Q: The target is an XRE-family helix-turn-helix transcriptional regulator from Clostridium, possibly just one domain of it: MSKLRQLRNHQGKTRKFVAKGLGVTPDHLSNIERGSTPLNLIQIKKLAQIYNVSFSEMAEIALITFERRELDD

The starting binder is a nanobody: QVQLVESGGGLVQAGGSLKVSCAASGRTVSDLSMAWFRQAPGKEREFVSGINRAGIIKYADSVKGRFTISRDNTKNTVSLQMDSLKPEDTAVYYCAASRRNLFFLRVIVLYDYWGQGTQVTVSS

Predicted starting complex, target first:
């Protein structure tokens, strides 16, 4: 489970709720959370507001989601 | 895989001191970002202190000046020395680790490996 999805689940938020706040479809959010579709800076700002974390913290979470290779199994 | 085992919890009177330790296996502690979180009954698990792979240390405001995190590469442990303990420090203390060099140590979802916890009880 990606760090973005873990954050959403940790805060008890639904895909529909977060997708609406981000202005994308729930399926598009699922692609973002898998790391298949990158986030831009505006989307990171919106997610930081939705999840009530700082922009910099949200950026680290997003970066880890897209850089999957840094996590060894 | 990384495995973490906490030890050193116990009962202590207010104003006293206690040291909790986290033994890591599977990876050298200097190659991990590690943190202590704590959870009191009925409360959310909260950040206490952490040290990243580069040796940058952070403390929660509520423990700054009273708690000291340290890393011992010989024993492969990370420890939390807790001085001037207060009843509000009563909690289960959890060791957490990430293989990444984390910039923001307080972000709980960034930690992939967790210990079972050790109880710290501070009596009045």
């Amino acid at each position: 489970m990606s760090k973005l999805r873990q954050l959403r689940n940790h805060q008890g938020k639904t895909r529909k709720f977060v997708a609406k706040g981000l202005g994308v479809t729930p399926d598009h959010l699922s692609n973002i959370e898998r790391g298949s579709t990158p986030l831009n800076l505006i989307q990171i700002k919106k997610l930081a507001q939705i999840y009530n974390v700082s922009f910099s913290e949200m950026a680290e979470i997003a970066l880890i989601t897209f850089e999957r290779r840094e996590l060894d199994d | 895989q990384v495995q973490l085992v906490e030890s050193g919890g116990g009962l202590v009177q207010a104003g006293g001191s206690l040291k909790v330790s986290c033994a890591a296996s599977g990876r050298t502690v200097s190659d991990l970002s590690m943190a202590w979180f704590r959870q009191a009954p009925g409360k959310e698990r909260e950040f206490v202190s952490g040290i990243n792979r580069a040796g940058i240390i952070k403390y929660a405001d509520s423990v700054k000046g009273r708690f000291t995190i340290s890393r011992d590469n010989t024993k492969n442990t990370v420890s939390l020395q807790m001085d001037s303990l207060k009843p509000e420090d009563t909690a289960v203390y959890y060791c957490a680790a990430s293989r990444r060099n984390l910039f923001f140590l307080r972000v709980i979802v960034l930690y992939d490996y967790w210990g079972q916890g050790t109880q710290v009880t501070v009596s009045s």

Where do they meet?

A: The site is mostly helical. It includes the target's Lys3, Gln6, Leu7 and His10, and a later stretch carrying Ser56, Glu57, Glu60, Ile61 and Ile64. The nanobody reaches it through CDR3, which holds every binder residue discussed here. Numbering is sequential along each chain, not by an antibody scheme. None of these binders has been made or assayed, so structures and outcomes alike are computed. Each variant is built on the incumbent, the best design so far, and compared with it.

Q: What does p.Val107Ile do?

A: It ranks better and becomes the incumbent. The binder's Val107 rests against the target's Glu57 and Ile61, and isoleucine keeps both partners, although the binder's Leu110 loses touch with Glu60. The extra carbon probably fills the space beside Ile61 more fully while preserving valine's branched shape.

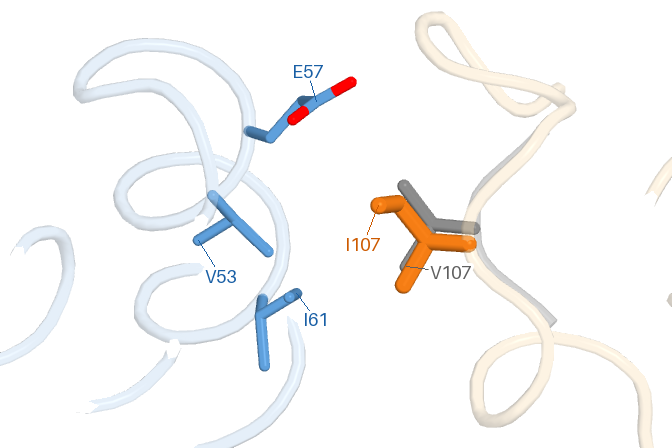
Close-up of p.Val107Ile with target Val53, Glu57 and Ile61, showing the old side chain in gray, the new in orange and the target's residues in blue. These views use one predicted model apiece and draw its polar contacts as dashes; only those that persist from model to model count as bonds in the text.

Q: With Ile107 in place, what about p.Leu102Gln?

A: Predicted affinity decreases, so leucine stays. Leu102 only grazes the target's Glu60 and Ile64, yet with glutamine the binder cannot be placed reliably. Such faint contacts do not explain the loss; leucine may help shape the loop.

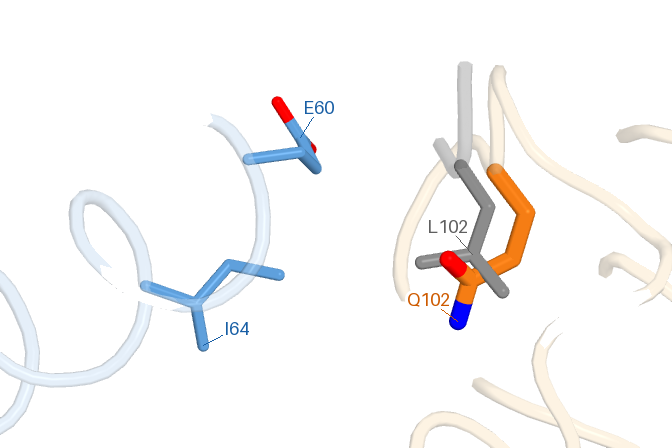
The p.Leu102Gln substitution beside target Glu60 and Ile64.

Q: How does p.Phe104His fare?

A: This variant ranks better and takes over as incumbent. Phe104 lies against the target's Ser56, Glu57 and Glu60, with a backbone hydrogen bond to Glu60. Histidine keeps that bond and adds side-chain hydrogen bonds to Ser56 and Glu60, so a smaller, polar ring seems to suit this polar patch. The binder's Leu110 also regains Glu60 while losing Lys3 and Ile64.

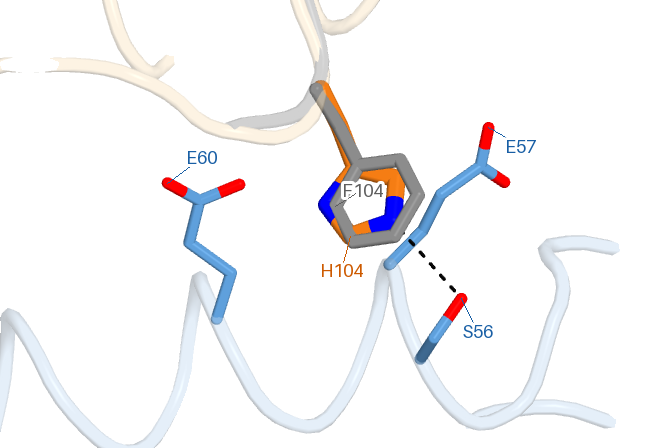
Target Ser56, Glu57 and Glu60 around p.Phe104His.

Q: And p.Arg106Phe?

A: It ranks worse and is dropped. In the incumbent, Arg106 just brushes the target's Glu57, whereas phenylalanine sits firmly against it. Closer contact is not enough, presumably because a neutral ring gives up the attraction between arginine and the acidic side chain.

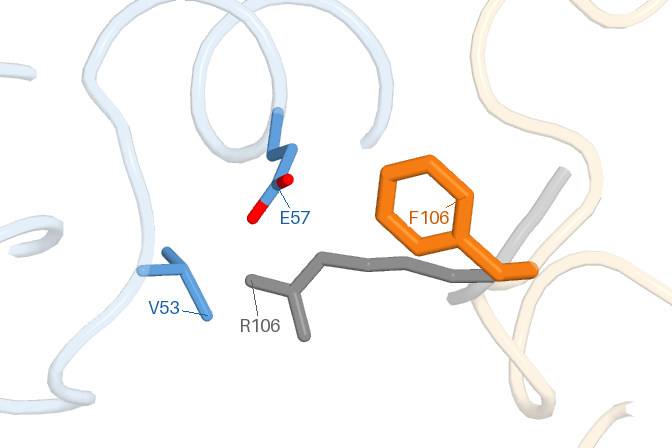
The p.Arg106Phe substitution with target Val53 and Glu57.

Q: What follows from p.Leu110Ser?

A: A decrease in predicted affinity, which leaves the incumbent in place. Leu110 presses against the target's Glu60 and Ile61, while serine hardly reaches Lys3 and Ile61. The binder's His104 also trades its side-chain hydrogen bond to Glu60 for simple contact. A short polar group probably cannot replace leucine's nonpolar bulk here.

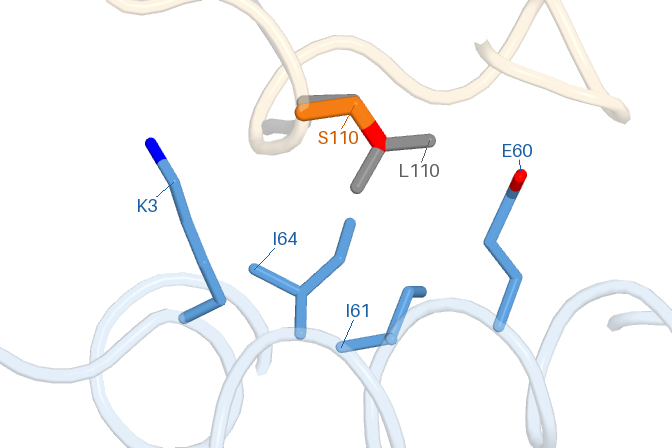
Close-up of p.Leu110Ser among target Lys3, Glu60, Ile61 and Ile64.

Q: What happens with p.Val109Ala?

A: The variant ranks far worse, and valine is kept. Val109 nestles against the target's Gln6, Leu7 and His10, and its backbone hydrogen-bonds to Lys3. With alanine, no dependable binding arrangement emerges. Valine's two methyl groups likely seat the loop on this helix and hold its backbone in position.

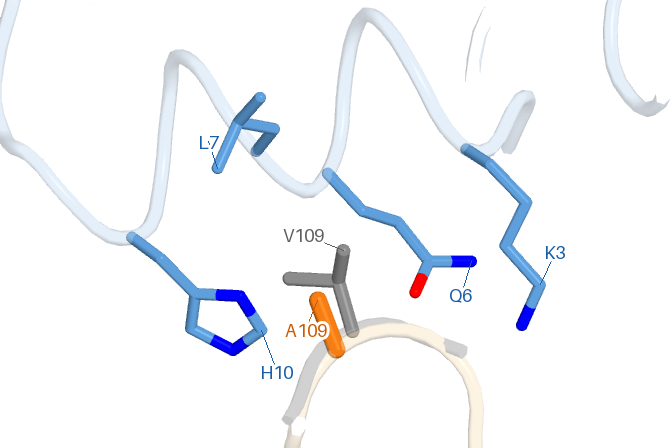
Target Lys3, Gln6, Leu7 and His10 around p.Val109Ala.

Q: How does p.Arg100Ile compare?

A: It ranks about level, so the incumbent stands. Arg100 leans on the target's Ile64 and forms a salt bridge with Glu67; isoleucine keeps only the Ile64 contact. Elsewhere, the binder's Asp112 gains a salt bridge to Arg68, and Leu110 exchanges Glu60 for Lys3. Either the Glu67 bridge contributes little or these shifts make up for it.

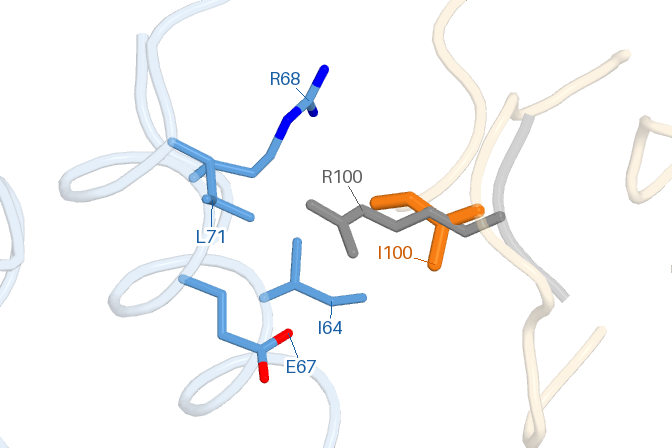
The p.Arg100Ile substitution with target Ile64, Glu67, Arg68 and Leu71.

Q: What about p.Ile108Pro?

A: Predicted affinity decreases sharply, and the substitution is discarded. Ile108 rests on the target's His10, but proline makes no lasting contact, and the neighbouring Val109 comes away from Leu7 and His10. Proline restricts backbone angles, so it may bend this part of the loop away from the helix.

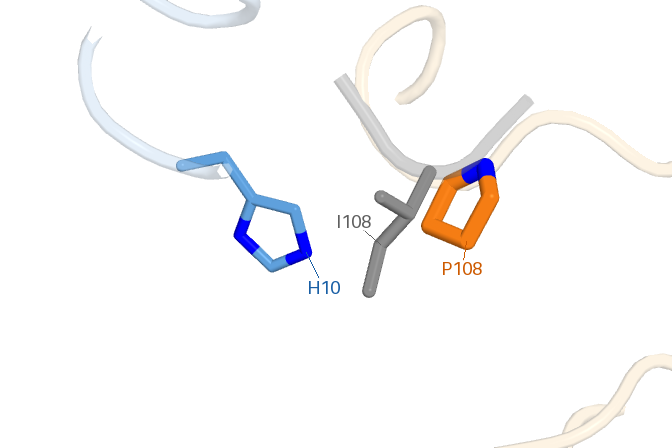
Close-up of p.Ile108Pro beside target His10.

Q: Does p.Phe103Arg change anything?

A: Predicted affinity is essentially unchanged, and phenylalanine remains. Both residues lie against the target's Glu60 and hydrogen-bond to it through the backbone. Arginine forms no salt bridge despite the nearby acid, which suggests that the backbone makes the useful contact.

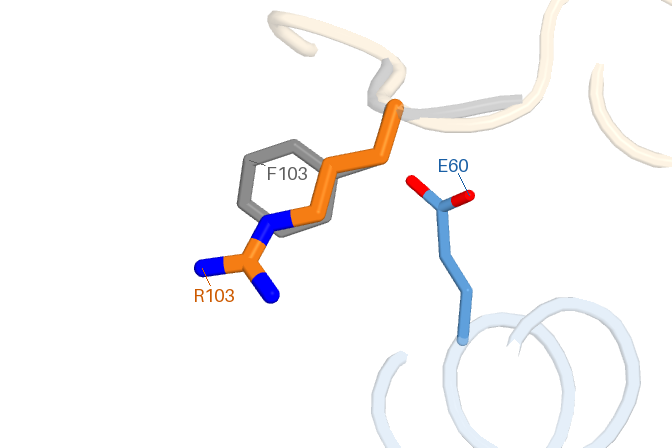
The p.Phe103Arg substitution next to target Glu60.

Q: And p.Leu102Arg?

A: It ranks far worse and is set aside. As with glutamine, leucine's light contact with the target's Glu60 and Ile64 gives way to a complex too uncertain to interpret. The contacts again offer no explanation, but both results fit a need for a nonpolar residue, even with acidic target residues nearby.

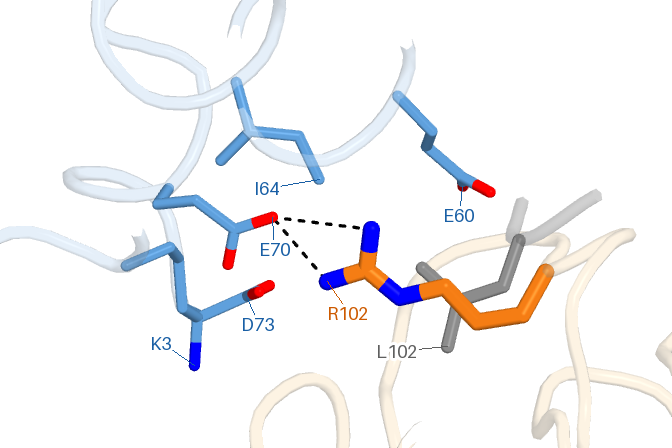
Close-up of p.Leu102Arg with target Lys3, Glu60, Ile64, Glu70 and Asp73.

Q: What is the effect of p.Asp112Gln?

A: The variant ranks worse, so aspartate is retained. Asp112 forms a salt bridge with the target's Lys3, which neutral glutamine only skims. Losing that charge pair is the likely cost.

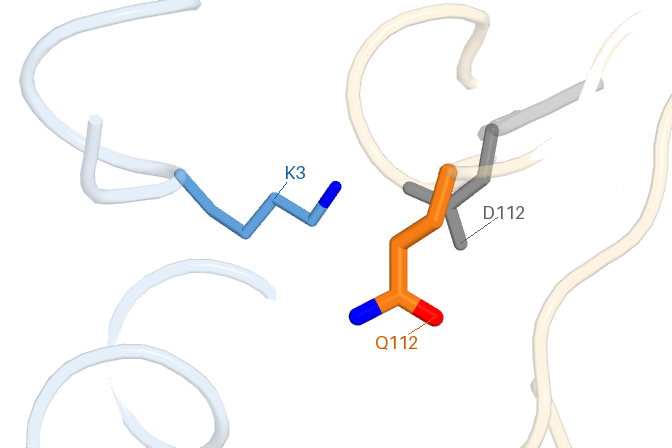
Target Lys3 beside p.Asp112Gln.

Q: How does p.His104Ser turn out?

A: Predicted affinity increases markedly, making this the new incumbent. Serine gives up histidine's contact and hydrogen bond with the target's Ser56, but still touches Glu57 and keeps both backbone and side-chain hydrogen bonds to Glu60. The binder's Arg106 now settles against Glu57 and Leu110 against Lys3, while Phe103 and Leu110 no longer press on Glu60. A small hydroxyl side chain plausibly satisfies Glu60 while letting the loop sit more comfortably.

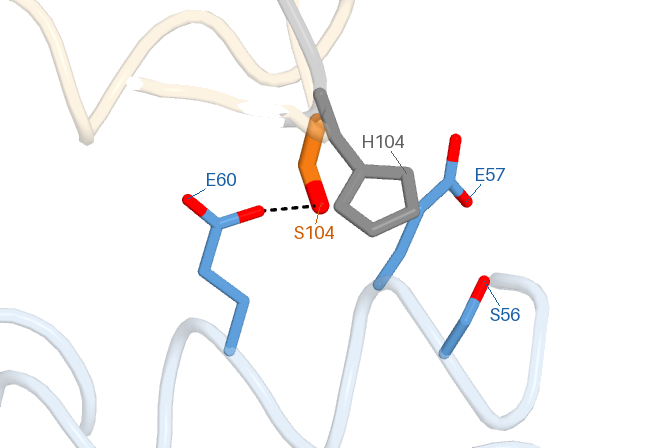
The p.His104Ser substitution with target Ser56, Glu57 and Glu60.

Q: On the design carrying Ser104 and Ile107, what does p.Leu110Ala do?

A: It ranks far worse and is not kept. Leu110 now lies against the target's Lys3 and Ile61, whereas alanine makes only glancing contact with these and Ile64. The binder's Arg106 also loses its close contact with Glu57. Alanine is nonpolar but apparently too small to span the space between the two helices.

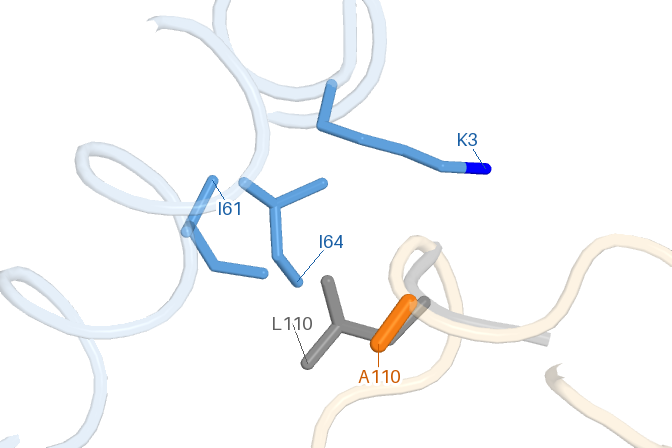
Close-up of p.Leu110Ala among target Lys3, Ile61 and Ile64.

Q: And p.Leu110Asp?

A: Predicted affinity decreases steeply, and the incumbent holds. Leucine's contacts with the target's Lys3 and Ile61 give way to no trustworthy placement at all. Aspartate could in principle pair with the lysine, but it probably puts a charge where Ile61 favors hydrocarbon.

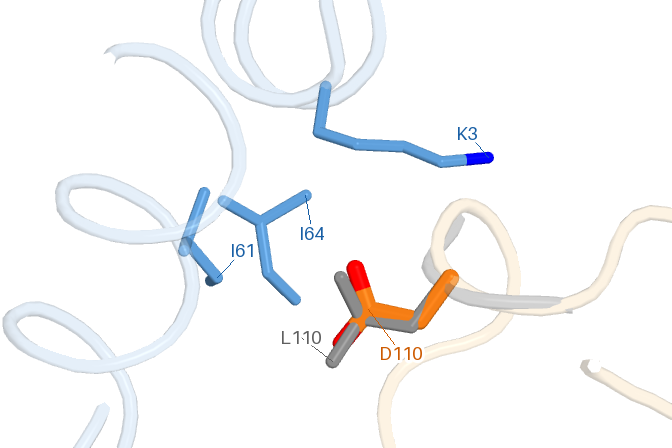
The p.Leu110Asp variant laid onto the earlier design's pose, with target Lys3, Ile61 and Ile64.

Q: What about p.Leu110Gly?

A: This also ranks far worse, so leucine stays. Glycine loses the target's Ile61 and keeps only a trace of contact with Lys3. Having no side chain, it likely leaves a gap and loosens the loop, consistent with serine, alanine and aspartate all lacking leucine's nonpolar bulk.

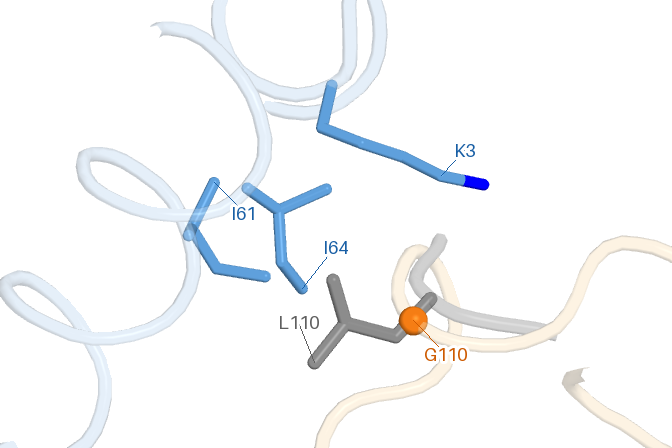
Target Lys3, Ile61 and Ile64 around p.Leu110Gly.

Q: How does p.Ser104Lys fare?

A: It brings a large decrease in predicted affinity, and serine is kept. Lysine touches the target's Ser56, Glu57 and Glu60, hydrogen-bonds to Ser56 and keeps the backbone bond to Glu60, while the binder's Leu110 gains Ile64. However, serine's side-chain hydrogen bond to Glu60 disappears, and no salt bridge replaces it. Together with phenylalanine and histidine, this suggests that compactness and that hydrogen bond matter more than broad contact or positive charge.

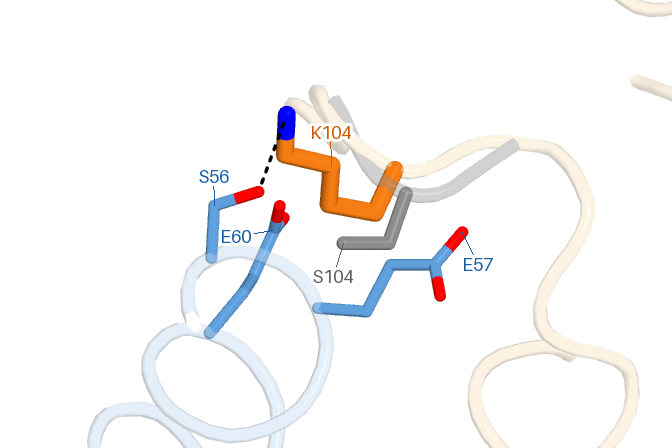
The p.Ser104Lys substitution beside target Ser56, Glu57 and Glu60.

Q: What comes of p.Phe103Asn?

A: The ranking hardly moves, and the incumbent is unchanged. In this design Phe103 engages the target only through its backbone hydrogen bond to Glu60, which asparagine preserves. As with arginine, the side chain seems to matter little.

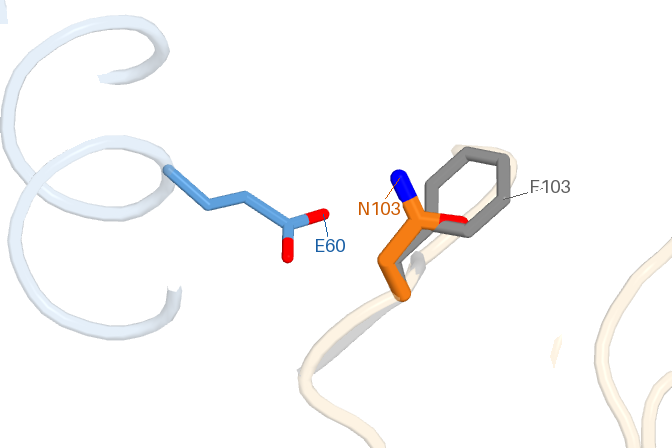
Close-up of p.Phe103Asn with target Glu60.

Q: And p.Arg99Lys?

A: Predicted affinity stays about the same, so arginine remains. Arg99 is only marginally in touch with the target's Asp72 and Asp73, and lysine keeps the charge but has no persistent partner. This edge of the interface appears to contribute little.

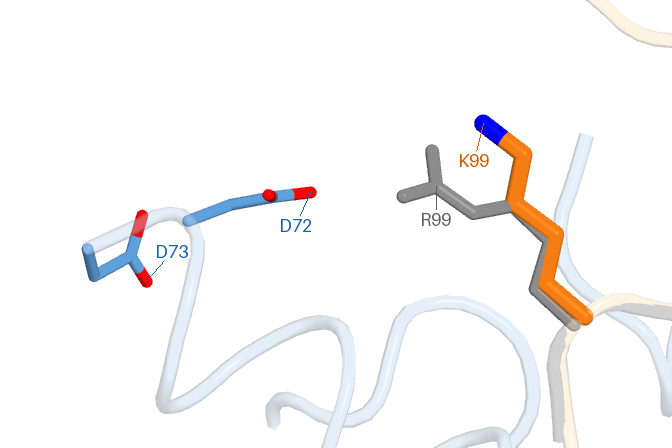
The p.Arg99Lys substitution near target Asp72 and Asp73.

Q: Which design comes out best overall?

A: The one carrying p.Phe104Ser/p.Val107Ile, which ranks far better than the start and has a confidently predicted interface. Its sequence is: QVQLVESGGGLVQAGGSLKVSCAASGRTVSDLSMAWFRQAPGKEREFVSGINRAGIIKYADSVKGRFTISRDNTKNTVSLQMDSLKPEDTAVYYCAASRRNLFSLRIIVLYDYWGQGTQVTVSS

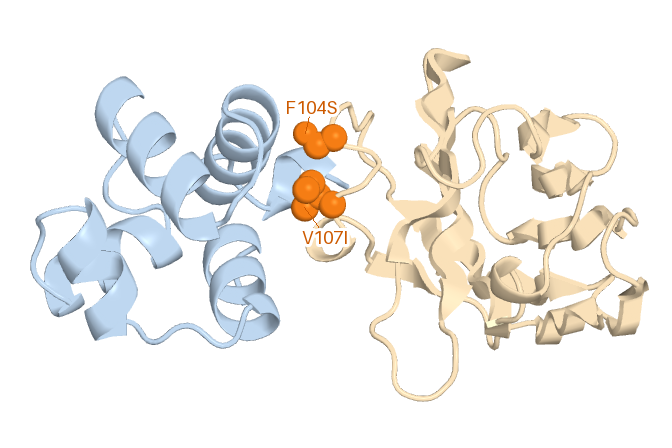
The whole final complex, with the target in pale blue, the binder in pale orange and the side chains that differ from the start as orange spheres.

Q: What does this target want from a binder?

A: The predictions favor a CDR3 with a nonpolar centre: binder Ile107 and Leu110 against the target's Ile61, Ile108 against His10, and Val109 against Gln6, Leu7 and His10. Around that centre they favor well-placed polar groups. Binder position 104 does best with a small serine that hydrogen-bonds to the target's Glu60, while Arg106 pairs with Glu57 and Asp112 with Lys3. Backbone hydrogen bonds run from binder positions 103 and 104 to Glu60, and from 109 to Lys3. Leu102 is worth keeping despite its faint contacts, whereas positions 99, 100 and 103 tolerate the replacements tried.

The predictions disfavor shrinking binder residues 109 or 110, placing proline at 108, putting polar or charged groups at 102 or 110, and removing the charges at 106 or 112. At 104 they disfavor bulky or long side chains, even a positively charged one facing the target's acidic patch.